Engineer: This site mixes water-shy aromatic side chains with charged arginines and loop backbone, so a binder has to cover greasy surface while satisfying polar groups. The target is the putative bifunctional riboflavin kinase/FMN adenylyltransferase of Geobacillus thermodenitrificans.

Target sequence: MKVHEANQGLTLPGSVVAIGAFDGVHQGHQAVLRQAVERSRQLGVESVAYTIDPPPRCRFQGSRMLTTLQEKLDRFAVLGLNHAVVAHFDERYAARRVDAFIRELTALNPREVIVGQDFRFGRNREGDVALLRRHFPVRIVQTVCCADGQRISSTRIRELIERGEWEQSTVLLGWPLSS

Starting 76-residue minibinder: GVLRELREALRRLRIIRRKLERGGDPVELFRFLSKVNEILFRLRERKGLSREIKRVIREIRREIEKIQDAYGWNFD

Computed backbone of the complex, before any changes:
Amino acid sequence: MKVHEANQGLTLPGSVVAIGAFDGVHQGHQAVLRQAVERSRQLGVESVAYTIDPPPRCRFQGSRMLTTLQEKLDRFAVLGLNHAVVAHFDERYAARRVDAFIRELTALNPREVIVGQDFRFGRNREGDVALLRRHFPVRIVQTVCCADGQRISSTRIRELIERGEWEQSTVLLGWPLSS
Amino acid sequence: GVLRELREALRRLRIIRRKLERGGDPVELFRFLSKVNEILFRLRERKGLSREIKRVIREIRREIEKIQDAYGWNFD
């Protein structure tokens, strides 16, 4: 897997791009990322995980990340991604207009863009899935639930870890806990 | 003291949120969030916090959630 900084201007002849913070690369994230790998193979193009470090929630809430950036990238590689594009989420990135983000994605020549249901981008969350669909084919992936019907989320996994519920946190995560 | 510091933080967060509602730049917000999160981290392990301090902490967290839900990038 090749790793790129978002500002390096990676250009591809075609791709399938999954966009997310992917904190922990939990089983819900794995479903999204595996779909990107499968779709890219079906379309004869390369798969890309476009990720953000740190996750925006961690920046707003001061929460600890479930993984380091390197651990997250290692997990992308295990899942079979061809590329990871890493954006640094800071004050400058948060102020970016929707056009700048669209231009960045356009360079990857996406045959399909894969996002979650509540995906928002650009300064003051001006960009949504409807805006993204004006530029690219977009697939929305629904939230994955565990066997008890509850949503798998990085927040829930962090709460389980804080309570010392290691076995359940590992089940939702799908990877060994970081030490 | 601590209560004055928390009330000032809450007041400042509300001002920043109103600026964002008028199309303001989120840069001021992120510079201030680091301060607020540091204060809340120091208080996380303290015992015997007054009811008023706990109430203002909850108001601060609710304000941050409103800002995140309305103006933050959402990459889940």

Analyst: All structures and binding effects here are computed, not measured.

Engineer: The first candidate is F75M, in the binder's tail loop. Would it impair recognition of the target?

Analyst: No, predicted recognition stays steady. Methionine keeps phenylalanine's packing against target I19, G20, I52 and F119 and the backbone hydrogen bond with A21, but no longer packs against A21, Y50 or F101. A flexible hydrophobic chain apparently suffices in this pocket. F75 stays.

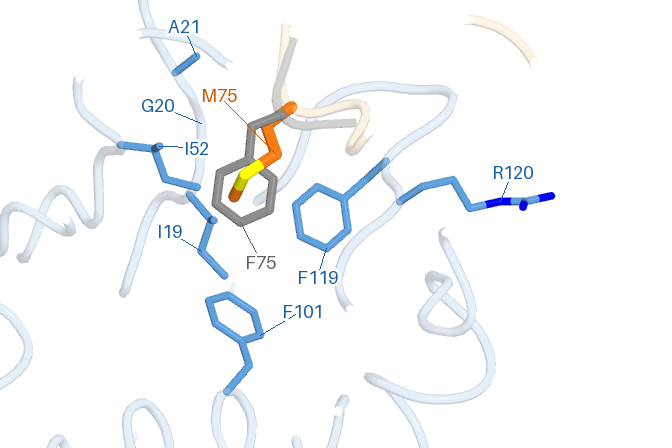
F75M, with the old side chain gray, the new one orange and target residues, including I19, I52 and F119, blue. Dashes in these pictures mark polar contacts in a single prediction; some don't hold up in repeat predictions, and the text doesn't count them.

Engineer: Say whether the neighbouring N74D raises binding.

Analyst: It doesn't; it lowers predicted binding. Asparagine rests against target R120 and hydrogen-bonds with the backbones of D118 and R120. The aspartate candidate cannot be placed reliably, so repulsion from target D118 is only a guess. N74 stays.

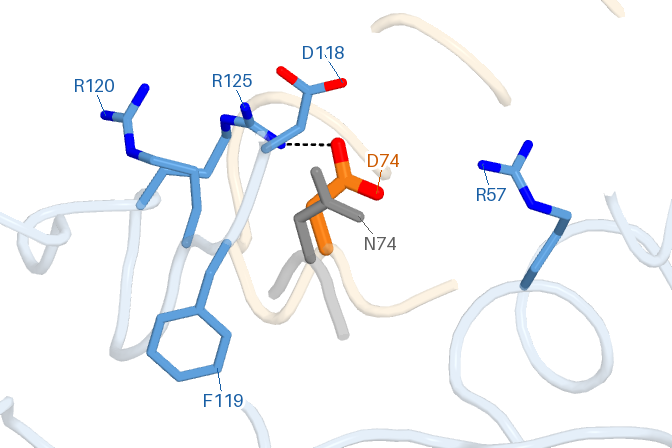
N74D near target D118, F119 and R120.

Engineer: Would P26L, in the loop before helix 2, leave binding unaffected?

Analyst: Yes, essentially, in the prediction. Proline touches target A95, whereas leucine meets target F60. Trading one hydrophobic contact for another may bring little, and P26 stays.

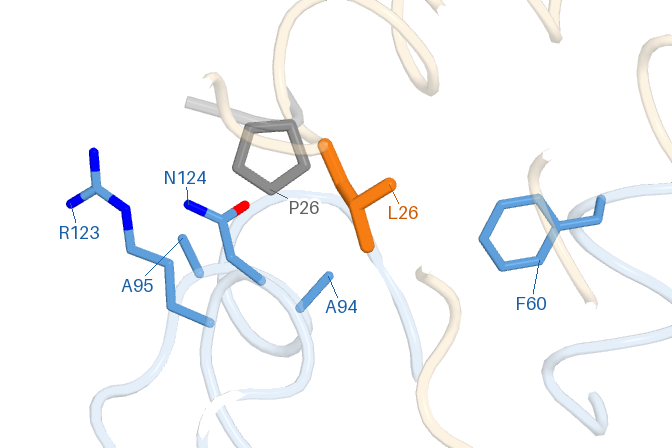
P26L with target F60, A95 and R123.

Engineer: How does E52A, in helix 3, affect the thermodynamic favourability of binding?

Analyst: It is predicted to be unaffected. Neither side chain has a lasting contact with the target, which probably makes the charge dispensable. The mutation is set aside.

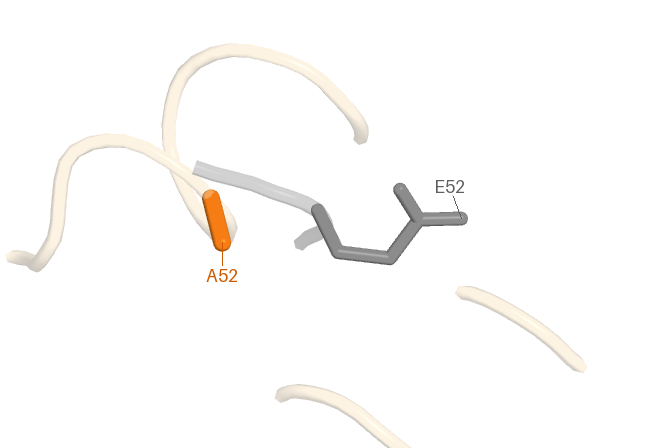
E52A, with no target residue near enough to draw.

Engineer: A70L, late in helix 3, would impair recognition. True?

Analyst: Not true; predicted recognition improves. Both residues only graze target N124 and R125, so local contacts don't explain the gain. Elsewhere, binder D25 gains a salt bridge with target R123, and binder F30 a backbone hydrogen bond to target E91, while other contacts lapse. With A70L, this becomes the best design so far.

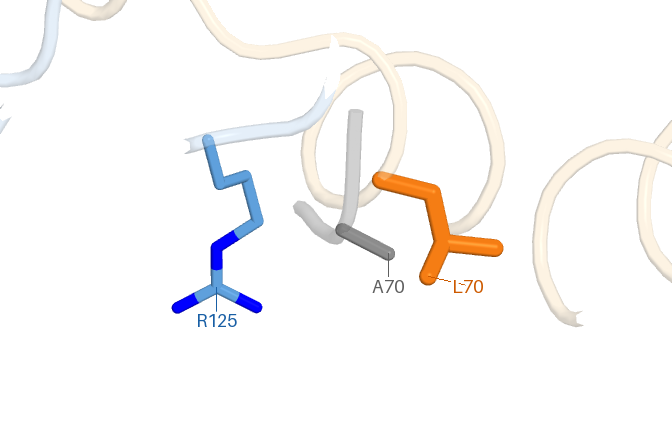
A70L beside target R125.

Engineer: On that background, does the loop mutation R46M raise binding?

Analyst: It doesn't; computed binding is flat. Neither arginine nor methionine engages the target consistently, so the position seems to contribute little. R46 stays.

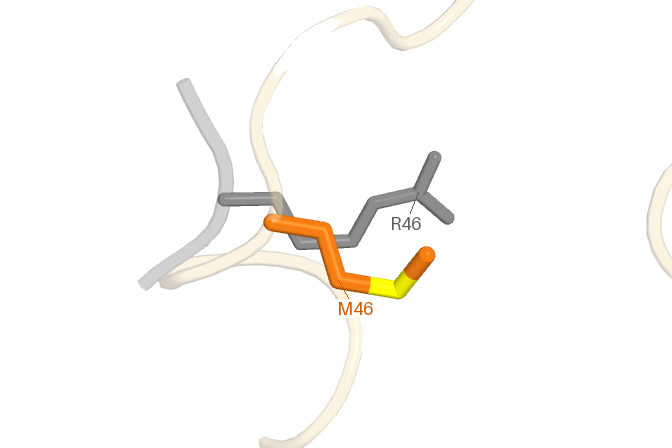
R46M, with no target residue within drawing range.

Engineer: Is it true that W73I, in the tail, would leave binding unaffected?

Analyst: No, binding is expected to drop. Tryptophan spreads across target F89, Y93, A94, R96, F101, F121 and G122, and hydrogen-bonds to the A94 backbone. Isoleucine keeps Y93, F101 and F121 and adds V98, but loses the rest. Its short, branched shape may suit this aromatic patch poorly. W73 stays.

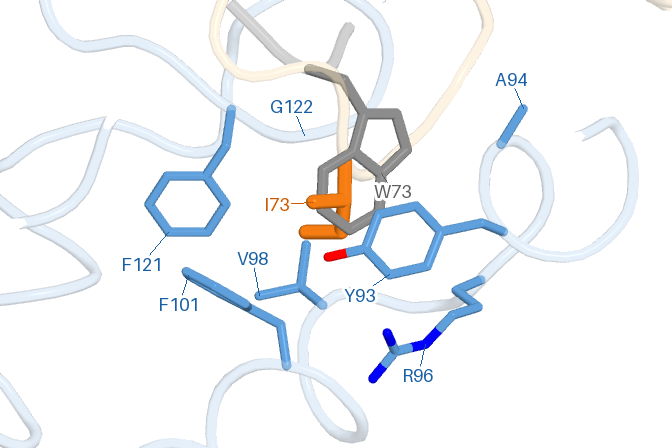
W73I among target Y93, V98, F101 and F121.

Engineer: What does F75H do to the favourability of binding?

Analyst: It is about the same, as modelled. Histidine's packing shrinks to target G20 and F119, but it hydrogen-bonds to the A21 backbone. That polar contact may help offset the lost hydrophobic coverage. F75 stays.

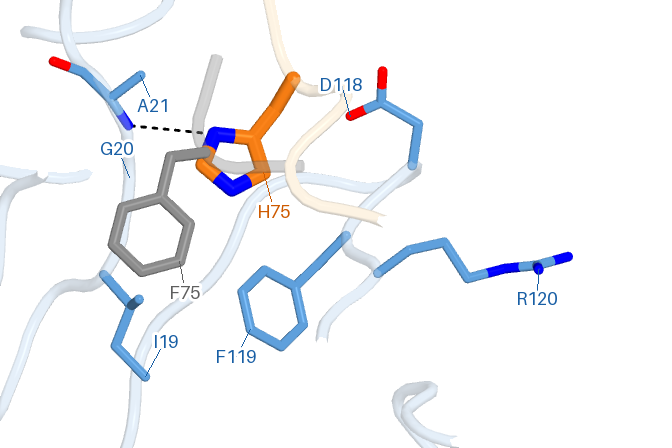
F75H near target G20, A21 and F119, with the old binder laid onto the new pose.

Engineer: D69E, in helix 3, would impair recognition. True?

Analyst: Not true; predicted recognition holds steady. Both acids make a backbone hydrogen bond to target R125, which plausibly makes side-chain length unimportant. D69 stays.

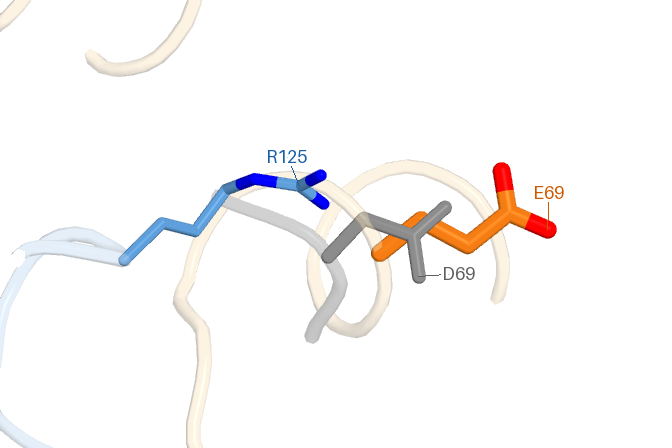
D69E beside target R125.

Engineer: Say whether W73M raises binding.

Analyst: It doesn't; modelled binding is flat. Methionine touches target Y93, V98 and F101, giving up much of tryptophan's packing and its bond to A94. Isoleucine has similar losses yet fares worse, so those alone can't decide the outcome. Perhaps an unbranched chain adapts better. W73 is retained.

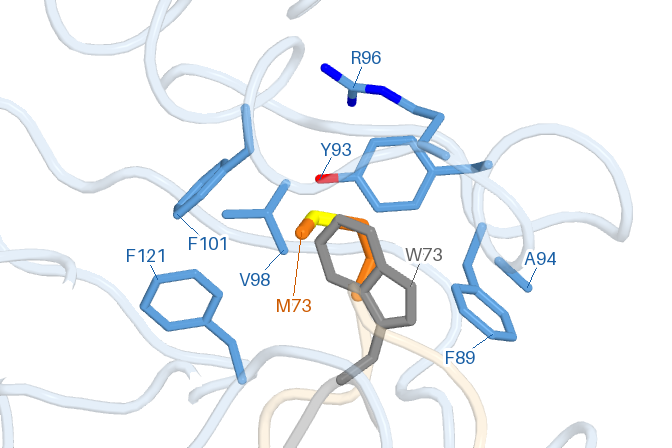
W73M among target Y93, V98 and F101.

Engineer: Would R44Y, in helix 2, leave binding unaffected?

Analyst: No, predicted binding drops sharply. Arginine has no stable target partner, while tyrosine packs against and hydrogen-bonds to target E162. Meanwhile, binder D25 loses its salt bridge, and binder F30 loses packing with target D90 and its bond to E91. The new contact may pull the binder out of register. R44 stays.

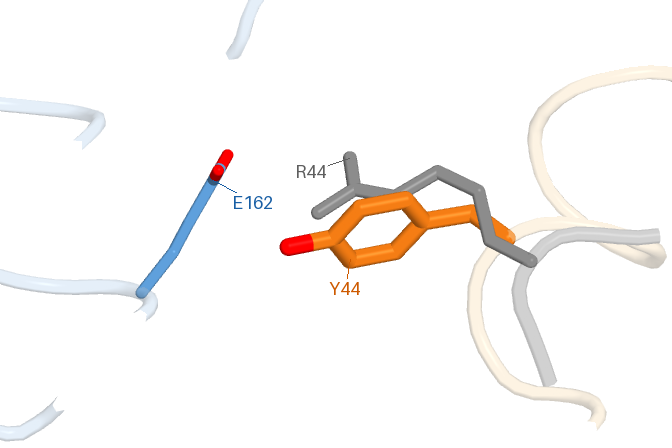
R44Y beside target E162.

Engineer: How is the favourability of binding affected by N37R, on the same helix?

Analyst: It goes far down in the prediction. Asparagine hydrogen-bonds to the backbone of target F60 and nestles against Q61 and G62. No dependable arrangement emerges with arginine. A long cation may not fit where a compact amide does, but there are no new contacts to confirm that. N37 stays.

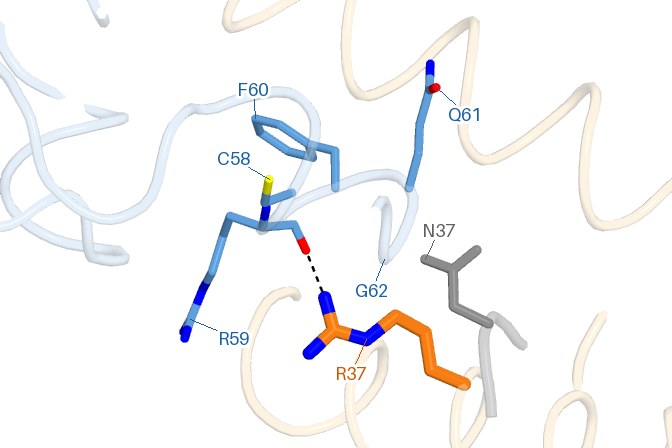
N37R near target F60, Q61 and G62.

Engineer: F75W would impair recognition. True?

Analyst: Not true; recognition is predicted to improve. Tryptophan keeps nearly all of phenylalanine's packing, including target I19, Y50, I52, F101 and F119, and adds a hydrogen bond to the R120 backbone. Its ring offers both hydrophobic bulk and an NH donor, a combination that may explain why it gains where methionine and histidine only tie. F75W joins A70L in the best design so far.

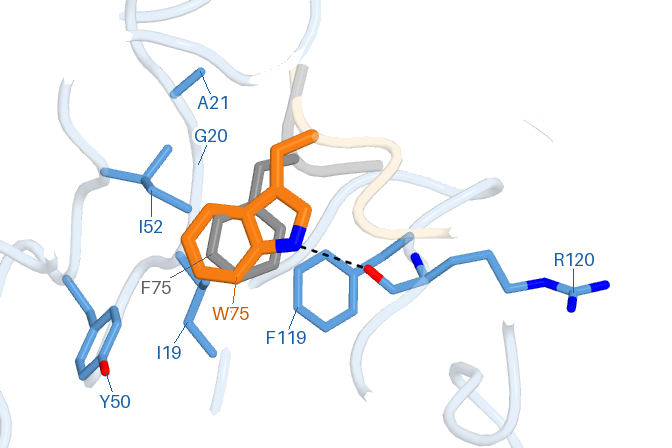
F75W among target I19, Y50, I52, F119 and R120.

Engineer: Does D25W, in the loop before helix 2, raise binding?

Analyst: It does, by prediction. Aspartate's salt bridge with target R123 gives way to tryptophan packing against A94, A95, R123 and N124. A broad ring covering alanines and an arginine may be worth more than an ion pair that competes with water. D25W is carried forward.

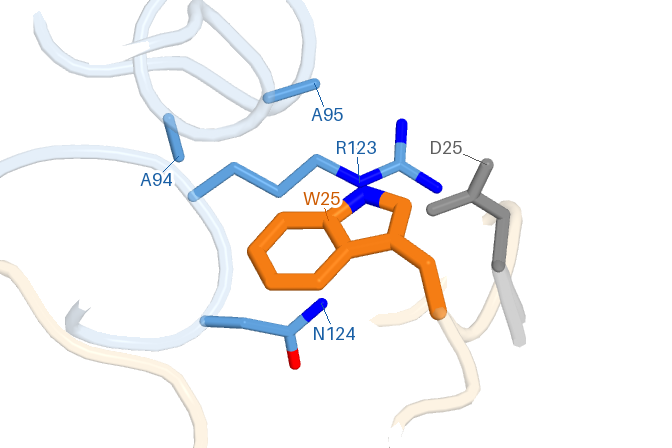
D25W with target A94, A95, R123 and N124.

Engineer: Which design is best overall?

Analyst: The one combining D25W, A70L and F75W. It is predicted to bind far better than the start, with a confidently modelled interface.

Final sequence: GVLRELREALRRLRIIRRKLERGGWPVELFRFLSKVNEILFRLRERKGLSREIKRVIREIRREIEKIQDLYGWNWD

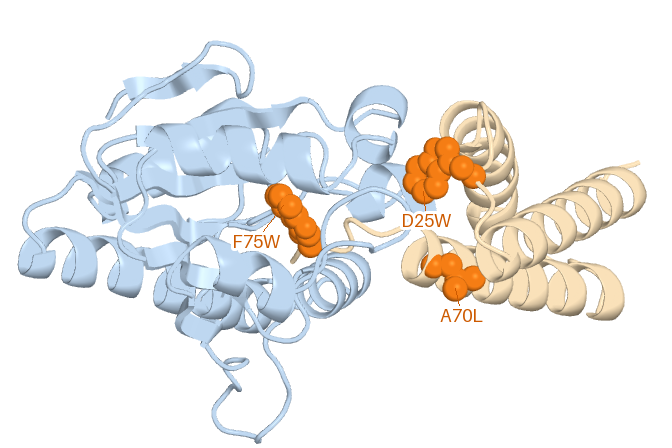
The whole final complex, with the target pale blue, the binder pale orange and the side chains changed by D25W, A70L and F75W as orange spheres.

Engineer: What does this target want from a binder?

Analyst: The predictions favor broad hydrophobic packing backed by hydrogen bonds to target backbone. Tryptophan does best of the residues tried at binder position 75, in the pocket around target I19, I52 and F119, and at position 25, across target A94, A95 and R123. Binder position 73 accepts tryptophan or methionine, and leucine is preferred to alanine at 70 for unclear reasons. Binder F30, L33, I64, I67 and Y71 surround target F60, though no mutation tests them.

The predictions also favor keeping the binder's small neutral amides, N37 and N74, and avoiding arginine at 37, aspartate at 74, isoleucine at 73 and tyrosine at 44.